# Mutating a minibinder against a Cupriavidus OmpA-like domain-containing protein

The starting design was a helical minibinder of 80 residues, set against a mostly helical face of an OmpA-like domain-containing protein from Cupriavidus.

Target sequence: MIASKPLMATACLAVSLNALACKPLGLDTEVQFERSATTLTASNVRKLAHWHAAIVENFHDKGAYLGELKIAPSLGVSTRLAQQREGHLRLLLGQLGVKPDRLEIRTFAFKGSDPERTDIAGIGFEPDCPNPCCPGPEPMEKR

Starting binder sequence: MRYDREEIEEAFDFLAKNARKLGLDDKALESAYKAYQNGTITEADLDFLIAIYAAFKDDKSGSEKEFRSYYRRFLESVAR

Predicted structure:
Amino acid sequence: MIASKPLMATACLAVSLNALACKPLGLDTEVQFERSATTLTASNVRKLAHWHAAIVENFHDKGAYLGELKIAPSLGVSTRLAQQREGHLRLLLGQLGVKPDRLEIRTFAFKGSDPERTDIAGIGFEPDCPNPCCPGPEPMEKR
Amino acid sequence: MRYDREEIEEAFDFLAKNARKLGLDDKALESAYKAYQNGTITEADLDFLIAIYAAFKDDKSGSEKEFRSYYRRFLESVAR
Repeated sequence: MIASKPLMATACLAVSLNALACKPLGLDTEVQFERSATTLTASNVRKLAHWHAAIVENFHDKGAYLGELKIAPSLGVSTRLAQQREGHLRLLLGQLGVKPDRLEIRTFAFKGSDPERTDIAGIGFEPDCPNPCCPGPEPMEKR
Repeated sequence: MRYDREEIEEAFDFLAKNARKLGLDDKALESAYKAYQNGTITEADLDFLIAIYAAFKDDKSGSEKEFRSYYRRFLESVAR
């Protein structure tokens, strides 16, 4: 009867495996600073804006942002330059509506030898919803 | 300057067109454009202008609430 249907349990497990594949994409991005400058390249200002707009559309900024910058004095990114880059990135993200208390930016000593990688910052968004299959922030039906 | 003059002009035209469509006041926008012409607009405010333009120019969803918020915030930033 029902208890003799282990195939039904197997089918349920297969459905569960499909649910694990429904992670939202685009929660992380990389942006590039101009060489030896505090500002992003023009194309990466546009890239950041597009990425953030998608986060707002899908999650209404309900989550936390994490930024990762690099320090590499021997490769041209002094501590001072890294601090100035952080300030610029915080300013731009704040202008775009990212709240200061929902944004953490950290700097790390870069261990590699490729100077171009020292200009690349990572930015991630972590939605308040912990389940990767969540549809995003709760529906806002009332106005 | 990191942006072509044409792109900056397009961005201001885009803001003006959308402000008019949404019935928003464009007098402060004209002041911001004069700040650009006079070279008194900051690099950060130009980045923000270009970011708004990039975020909205191809977005058919037309998030009016978000555009109104960015528009006001941009104008306030340029004004100080």

All structures and binding effects described here were computed by a predictive model, and none was measured in a laboratory.

The binder's third helix lay across the site, with Asp47 at target Val45 and His88, Phe48 at target Gln95 and Leu96, and Ala54 at target Arg46 and His50. Near the binder's N terminus, Arg2 and Tyr3 met the target between Glu34 and Ala42, while Glu7 paired with target Arg46. From the binder's fourth helix, Glu66, Tyr70 and Arg73 reached target Val56, Leu96 and Gln95, respectively.

Each round made one mutation in the incumbent, the best design up to that point.

## Round 1: A54G

Binder Ala54, in helix 3, rested against target Arg46 and His50, and its backbone hydrogen-bonded to that histidine. With A54G on the binder, predicted affinity fell far below that of the incumbent, which stayed. The model could not place the variant with confidence. Glycine probably cost both a methyl contact and some helix stability.

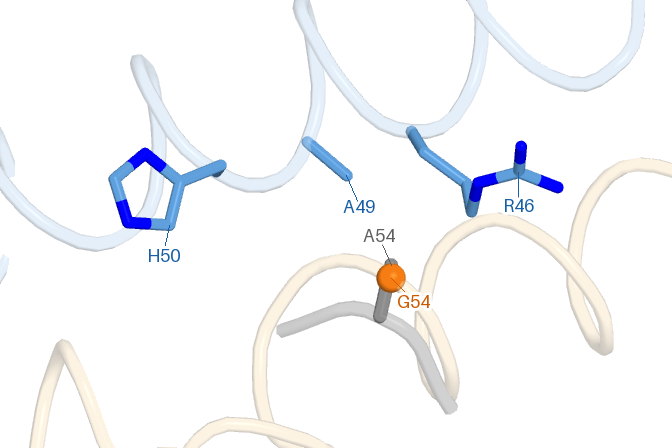
A54G beside target Arg46, Ala49 and His50, with the old side chain in gray, the new in orange and target residues in blue. These views use one predicted model apiece and draw its polar contacts as dashes; the text counts only contacts that most of the models share.

## Round 2: G62K

Binder Gly62 lay in a loop and had no consistent target contact. Next to the incumbent, the G62K variant was predicted to bind better, and it was carried forward. The lysine only grazed target Ala53 and Val56, and binder Asp59 now sat near the like-charged target Glu57. An added positive charge may have suited this acidic neighborhood, but the contacts did not clearly explain the gain.

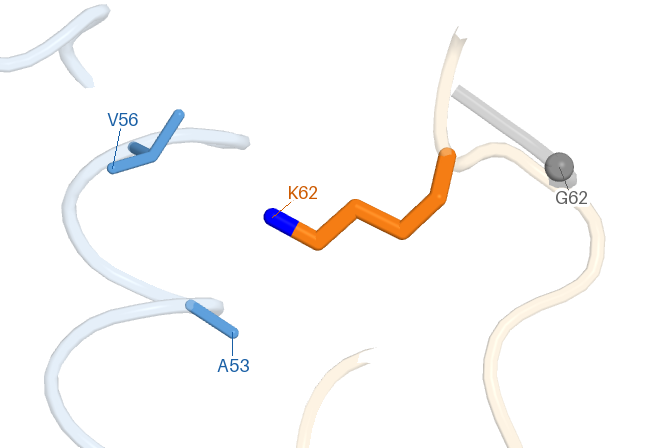
G62K with target Ala53 and Val56.

## Round 3: E7M

Binder Glu7, in helix 1, formed a salt bridge with target Arg46. Carrying E7M, the binder made a far weaker modelled interaction than the incumbent, and the mutation was dropped. No reliable binding arrangement emerged. Methionine offers length without charge, so the missing ion pair was the likely cause.

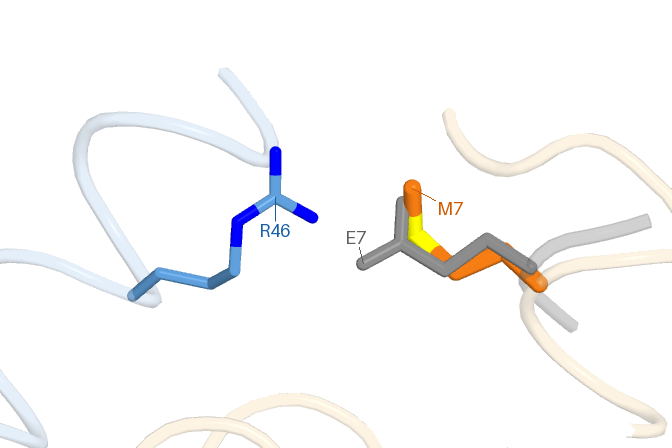
E7M with target Arg46.

## Round 4: Y70L

Binder Tyr70, in helix 4, lay against target Leu96 and hydrogen-bonded to its backbone. Y70L moved predicted binding upward and became part of the incumbent. Leucine gave up the hydrogen bond but kept the nonpolar contact, and binder Arg73 gained a bond to the backbone of target Gly94. The smaller side chain may have let the helix settle more favorably.

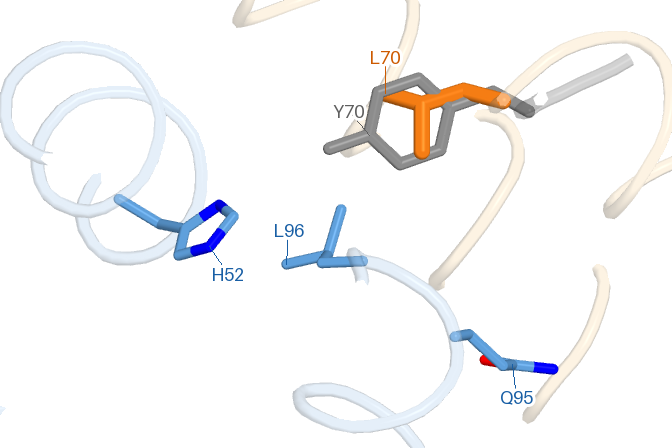
Y70L with target His52, Gln95 and Leu96.

## Round 5: K60P

Binder Lys60, a loop residue, made no lasting contact with the target. With K60P, the binder was expected to bind about as before, so the incumbent stood. Proline also stayed clear of the target, although binder Ala54 gained packing against target His50. The loop apparently tolerated a stiffer, uncharged residue here.

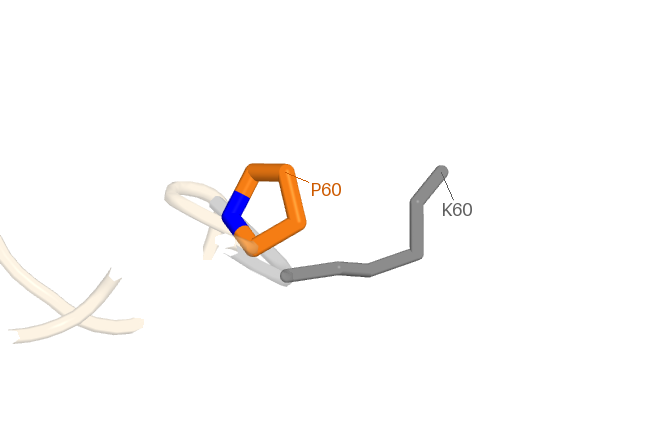
K60P, with no target residue near enough to be drawn.

## Round 6: D47S

Binder Asp47, in helix 3, contacted target Val45 and hydrogen-bonded to target His88. Per the model, D47S probably impaired recognition severely, and it was not kept. Serine only brushed target Val45, His88 and Leu92. Binder Arg2 and Phe48 lost packing, while binder Glu7, Glu43 and Ile50 picked up contacts. Serine was likely too short to hold the histidine, allowing the interface to shift.

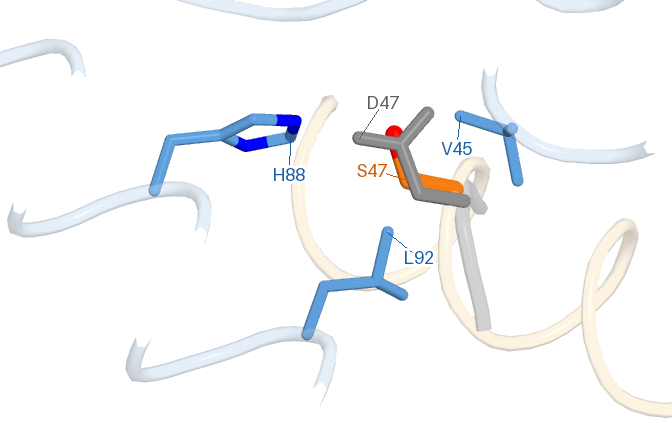
D47S with target Val45, His88 and Leu92.

## Round 7: I50L

Binder Ile50, in helix 3, made only faint contact with target Val45 and Arg46. The I50L variant had sharply decreased computed affinity relative to the incumbent and was discarded. Its position on the target was uncertain. Such light contacts did not explain so large a loss, though moving the side chain's branch point might have disturbed local packing.

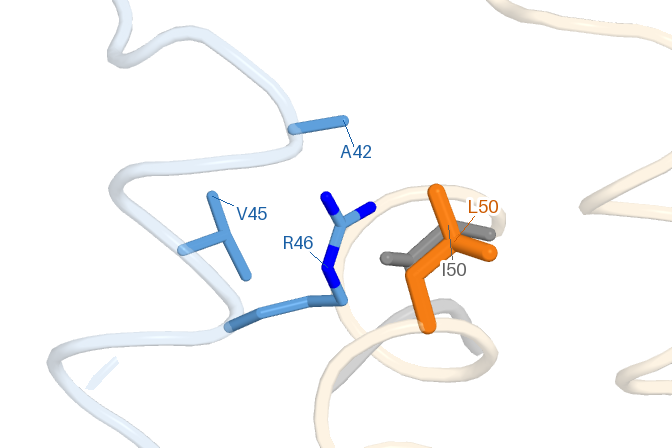
I50L with target Ala42, Val45 and Arg46.

## Round 8: F48H

Binder Phe48, in helix 3, pressed against target Gln95 and Leu96. Compared with the incumbent, F48H was predicted to bind far worse, so phenylalanine remained. Histidine met target Leu91, Leu92 and Gln95 but left Leu96. It hydrogen-bonded to target Gln95, while binder Arg73 and Ser77 lost their bonds to that residue. A polar ring probably suited this leucine-rich patch poorly and may have competed with its neighbors.

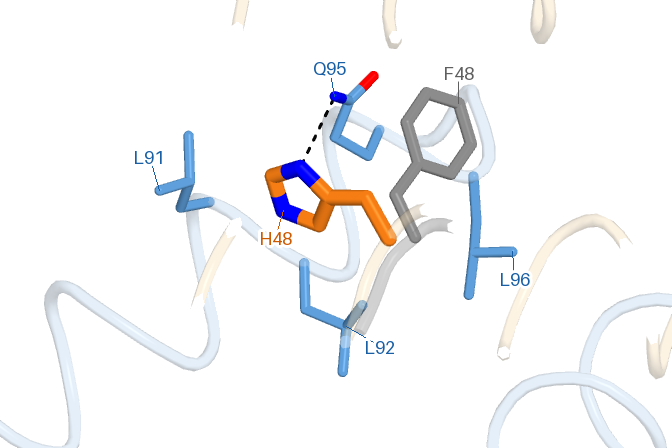
F48H with target Leu91, Leu92, Gln95 and Leu96.

## Round 9: D59E

Binder Asp59 sat in a loop close to target Glu57. With D59E, the modelled interaction roughly matched that of the incumbent, which was retained. Glutamate left the two negative charges near each other, and binder Arg2 lost its hydrogen bond to target Thr39. Lengthening the acid presumably did little to alter any repulsion.

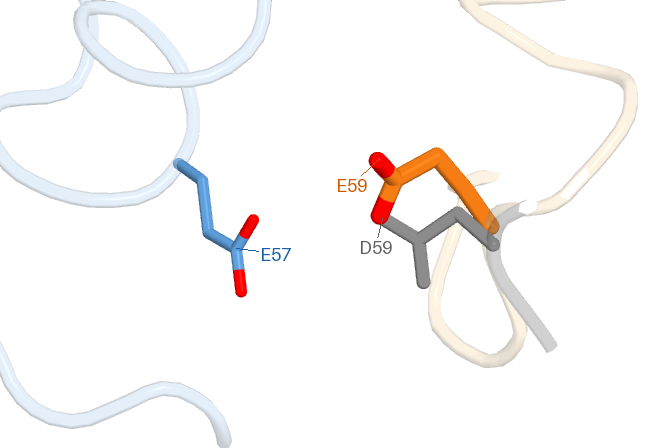
D59E with target Glu57.

## Round 10: S77L

Binder Ser77, in helix 4, hydrogen-bonded to target Gln95. For S77L, the direction of predicted binding was steeply downward, and serine stayed. Leucine and binder Arg73 both leaned on the glutamine, but the serine's bond was gone. Nonpolar contact seemed a poor substitute for a small hydroxyl partner to this amide.

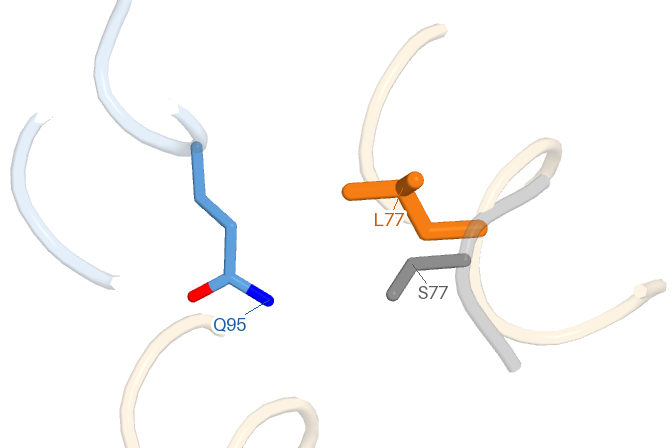
S77L with target Gln95.

## Round 11: R2P

Binder Arg2, in the N-terminal loop, lay along target Glu34 and Thr39 and hydrogen-bonded to Thr39 and the backbone of target Leu40. Bearing R2P, the binder was expected to bind much less readily, and the variant was set aside. Proline touched only target Ala42. It lacks arginine's reach and hydrogen-bond donors, which probably accounted for the loss.

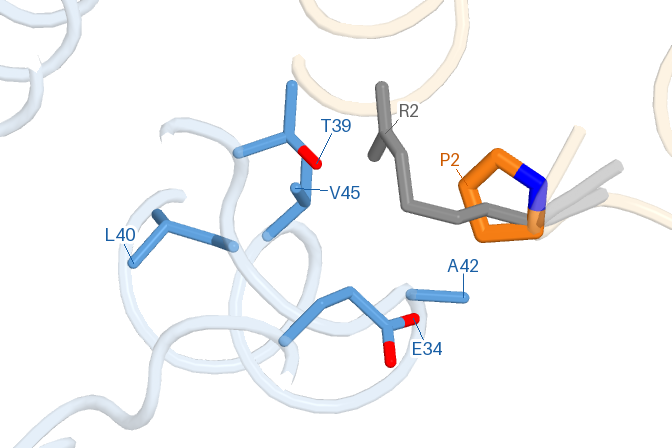
R2P with target Glu34, Thr39, Leu40 and Ala42.

## Round 12: E66D

Binder Glu66, in helix 4, by now only skimmed target Val56 and Leu96. According to the model, E66D probably left recognition intact, and the incumbent was unchanged. Aspartate kept just a light touch on target Val56. The acid appeared to contribute little at either length.

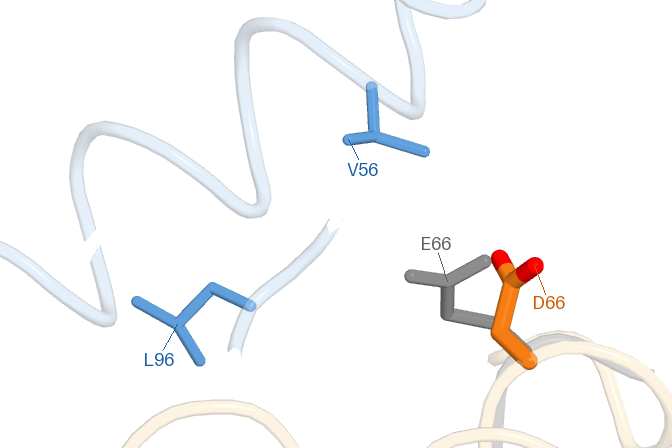
E66D with target Val56 and Leu96.

## Round 13: R2N

Binder Arg2 still held target Glu34, Thr39 and the Leu40 backbone. With R2N, predicted affinity dropped far below the incumbent's, so arginine was kept. Asparagine preserved the bond to target Leu40 and contacted target Ala42, but lost the other two partners. Together with the proline result, this suggested that reaching target Glu34 and Thr39 mattered and that the backbone bond alone was insufficient.

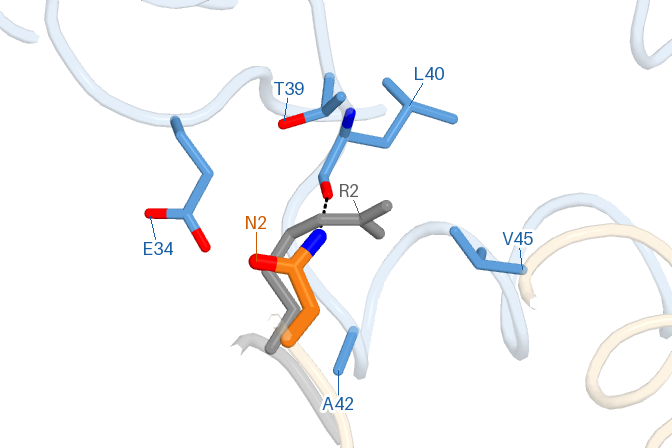
R2N with target Glu34, Thr39, Leu40 and Ala42.

## Round 14: A51S

Binder Ala51, in helix 3, sat against target Leu96. Beside the incumbent, the A51S variant bound worse in the model and was not adopted. Serine made only glancing contacts with target Val45, Ala49, Leu92 and Leu96. Its hydroxyl probably gave up water without finding a partner among these nonpolar side chains.

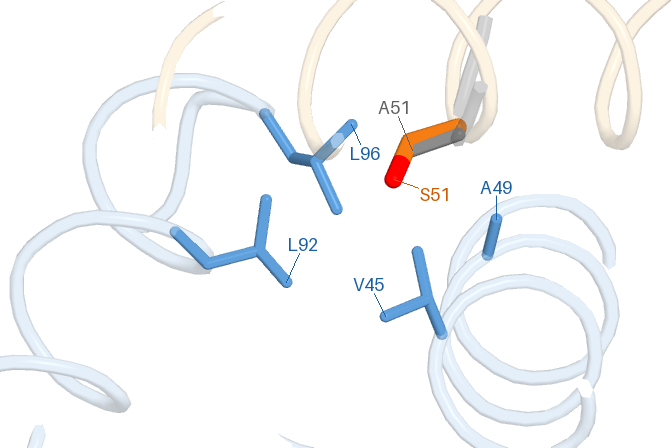
A51S with target Val45, Ala49, Leu92 and Leu96.

## Round 15: A54V

Binder Ala54 touched target Arg46 and bonded through its backbone to target His50. Carrying A54V, the binder formed a much weaker predicted interaction than the incumbent, and alanine stayed. Valine contacted target Arg46, Ala49 and His50, but the backbone bond disappeared. Binder Asp47 also lost its bond to target His88, and binder Arg2 its packing. The added bulk likely displaced the helix, and since glycine had also fared badly, alanine seemed to be the size that fit.

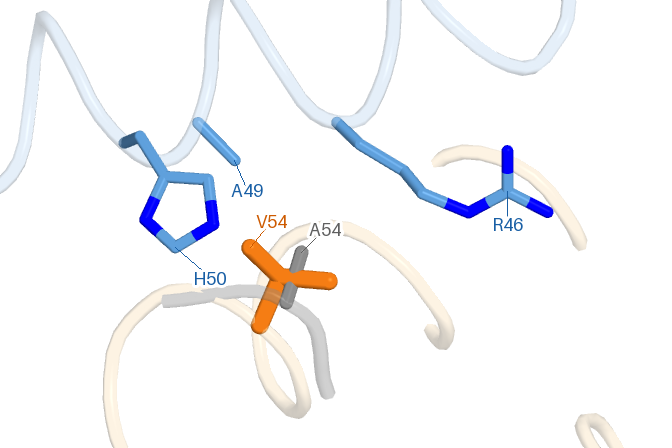
A54V with target Arg46, Ala49 and His50.

## Round 16: E66Y

Binder Glu66 remained in marginal contact with target Val56 and Leu96. E66Y sent computed binding upward, and this variant became the incumbent. Tyrosine nestled against target His52, Ala53 and Val56, and hydrogen-bonded to His52 and the backbone of target Leu96. Its ring probably covered a surface that neither acid had filled, while its hydroxyl engaged the polar groups nearby.

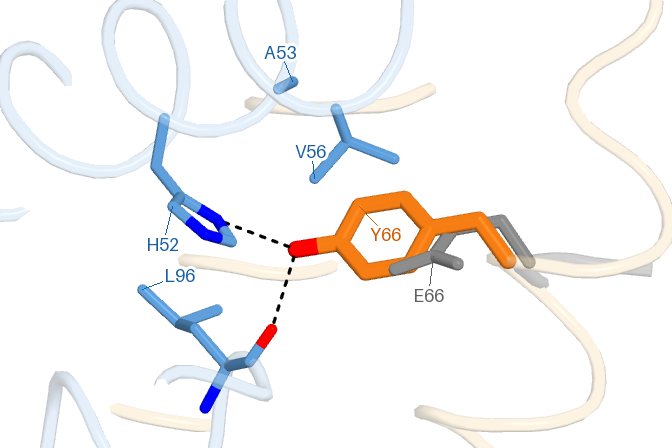
E66Y with target His52, Ala53, Val56 and Leu96.

## Round 17: Y3H

Binder Tyr3, in the N-terminal loop, rested on target Ala42. With Y3H, the binder was predicted to engage the target much as before, and tyrosine was retained. Histidine contacted target Ala42 and Val45, and binder Ile50 gained firmer contact with target Arg46. Either ring seemed able to cover this small patch.

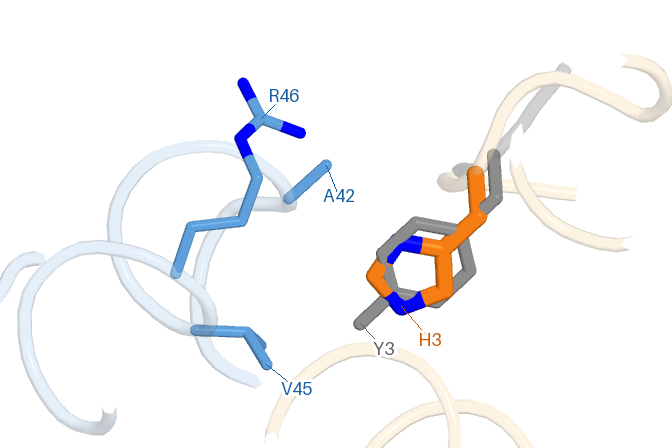
Y3H with target Ala42, Val45 and Arg46.

## Round 18: A44V

Binder Ala44, in helix 3, lightly touched target Leu91 and Gln95. The model indicated that A44V probably left recognition about the same, so the incumbent held. Valine fitted against target His88 and Leu91, and binder Asp47 gained contact with target Leu92. However, hydrogen bonds were lost between binder Ala54 and target His50, and between binder Arg73 and the target Gln95 backbone. The gains and losses may have cancelled.

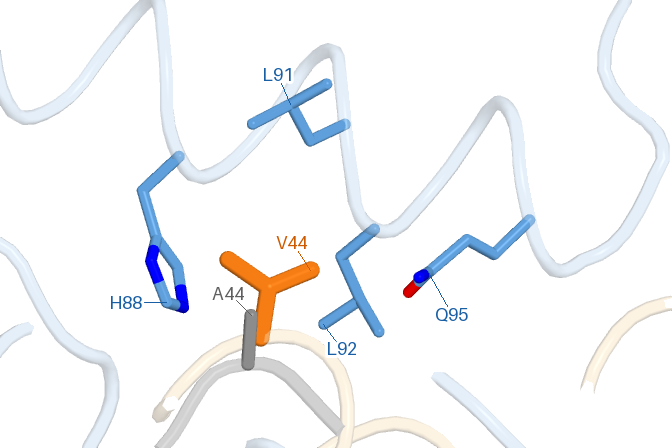
A44V with target His88, Leu91, Leu92 and Gln95.

## The final design: G62K+Y70L+E66Y

The best design overall carried G62K+Y70L+E66Y. It was predicted to bind far better than the starting design, and its interface was modelled with confidence.

Final binder sequence: MRYDREEIEEAFDFLAKNARKLGLDDKALESAYKAYQNGTITEADLDFLIAIYAAFKDDKSKSEKYFRSLYRRFLESVAR

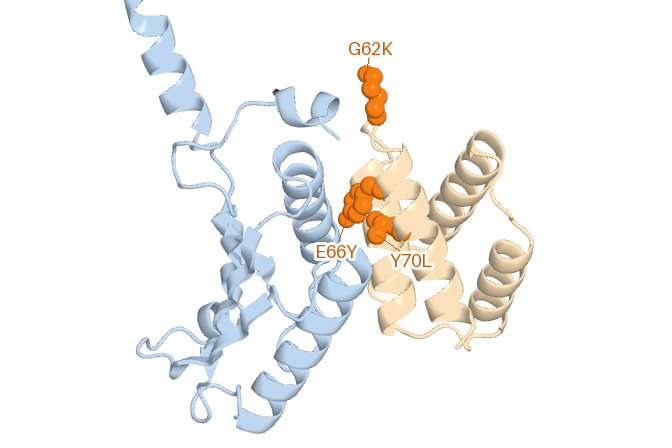
The whole final complex, with the target in pale blue, the binder in pale orange and the side chains that differ from the start as orange spheres.

## What this target wants from a binder

The predictions favored a closely fitted third helix in the binder. That meant aspartate at 47 for target His88, a nonpolar aromatic ring at 48 for target Gln95 and Leu96, and alanines at 51 and 54. Isoleucine was strongly preferred to leucine at 50, for unclear reasons.

Around that core, they favored specific polar partners: a long arginine at binder position 2 for target Glu34, Thr39 and Leu40, an acid at 7 for target Arg46, and serine at 77 for target Gln95. Binder Arg73 bonded to the backbone of target Gly94 and Gln95, although it was never itself mutated.

The predicted gains came from helix 4 and the loop before it, with lysine at 62, leucine at 70 against target Leu96, and tyrosine at 66 bridging target His52 and Leu96. Binder positions 3, 44, 59 and 60 tolerated the substitutions tried without benefiting.

The predictions argued against putting polar groups on the leucine-rich patch, changing the size of binder residue 54, shortening binder residues 2 or 47, and trading the polar links at 7 or 77 for nonpolar bulk.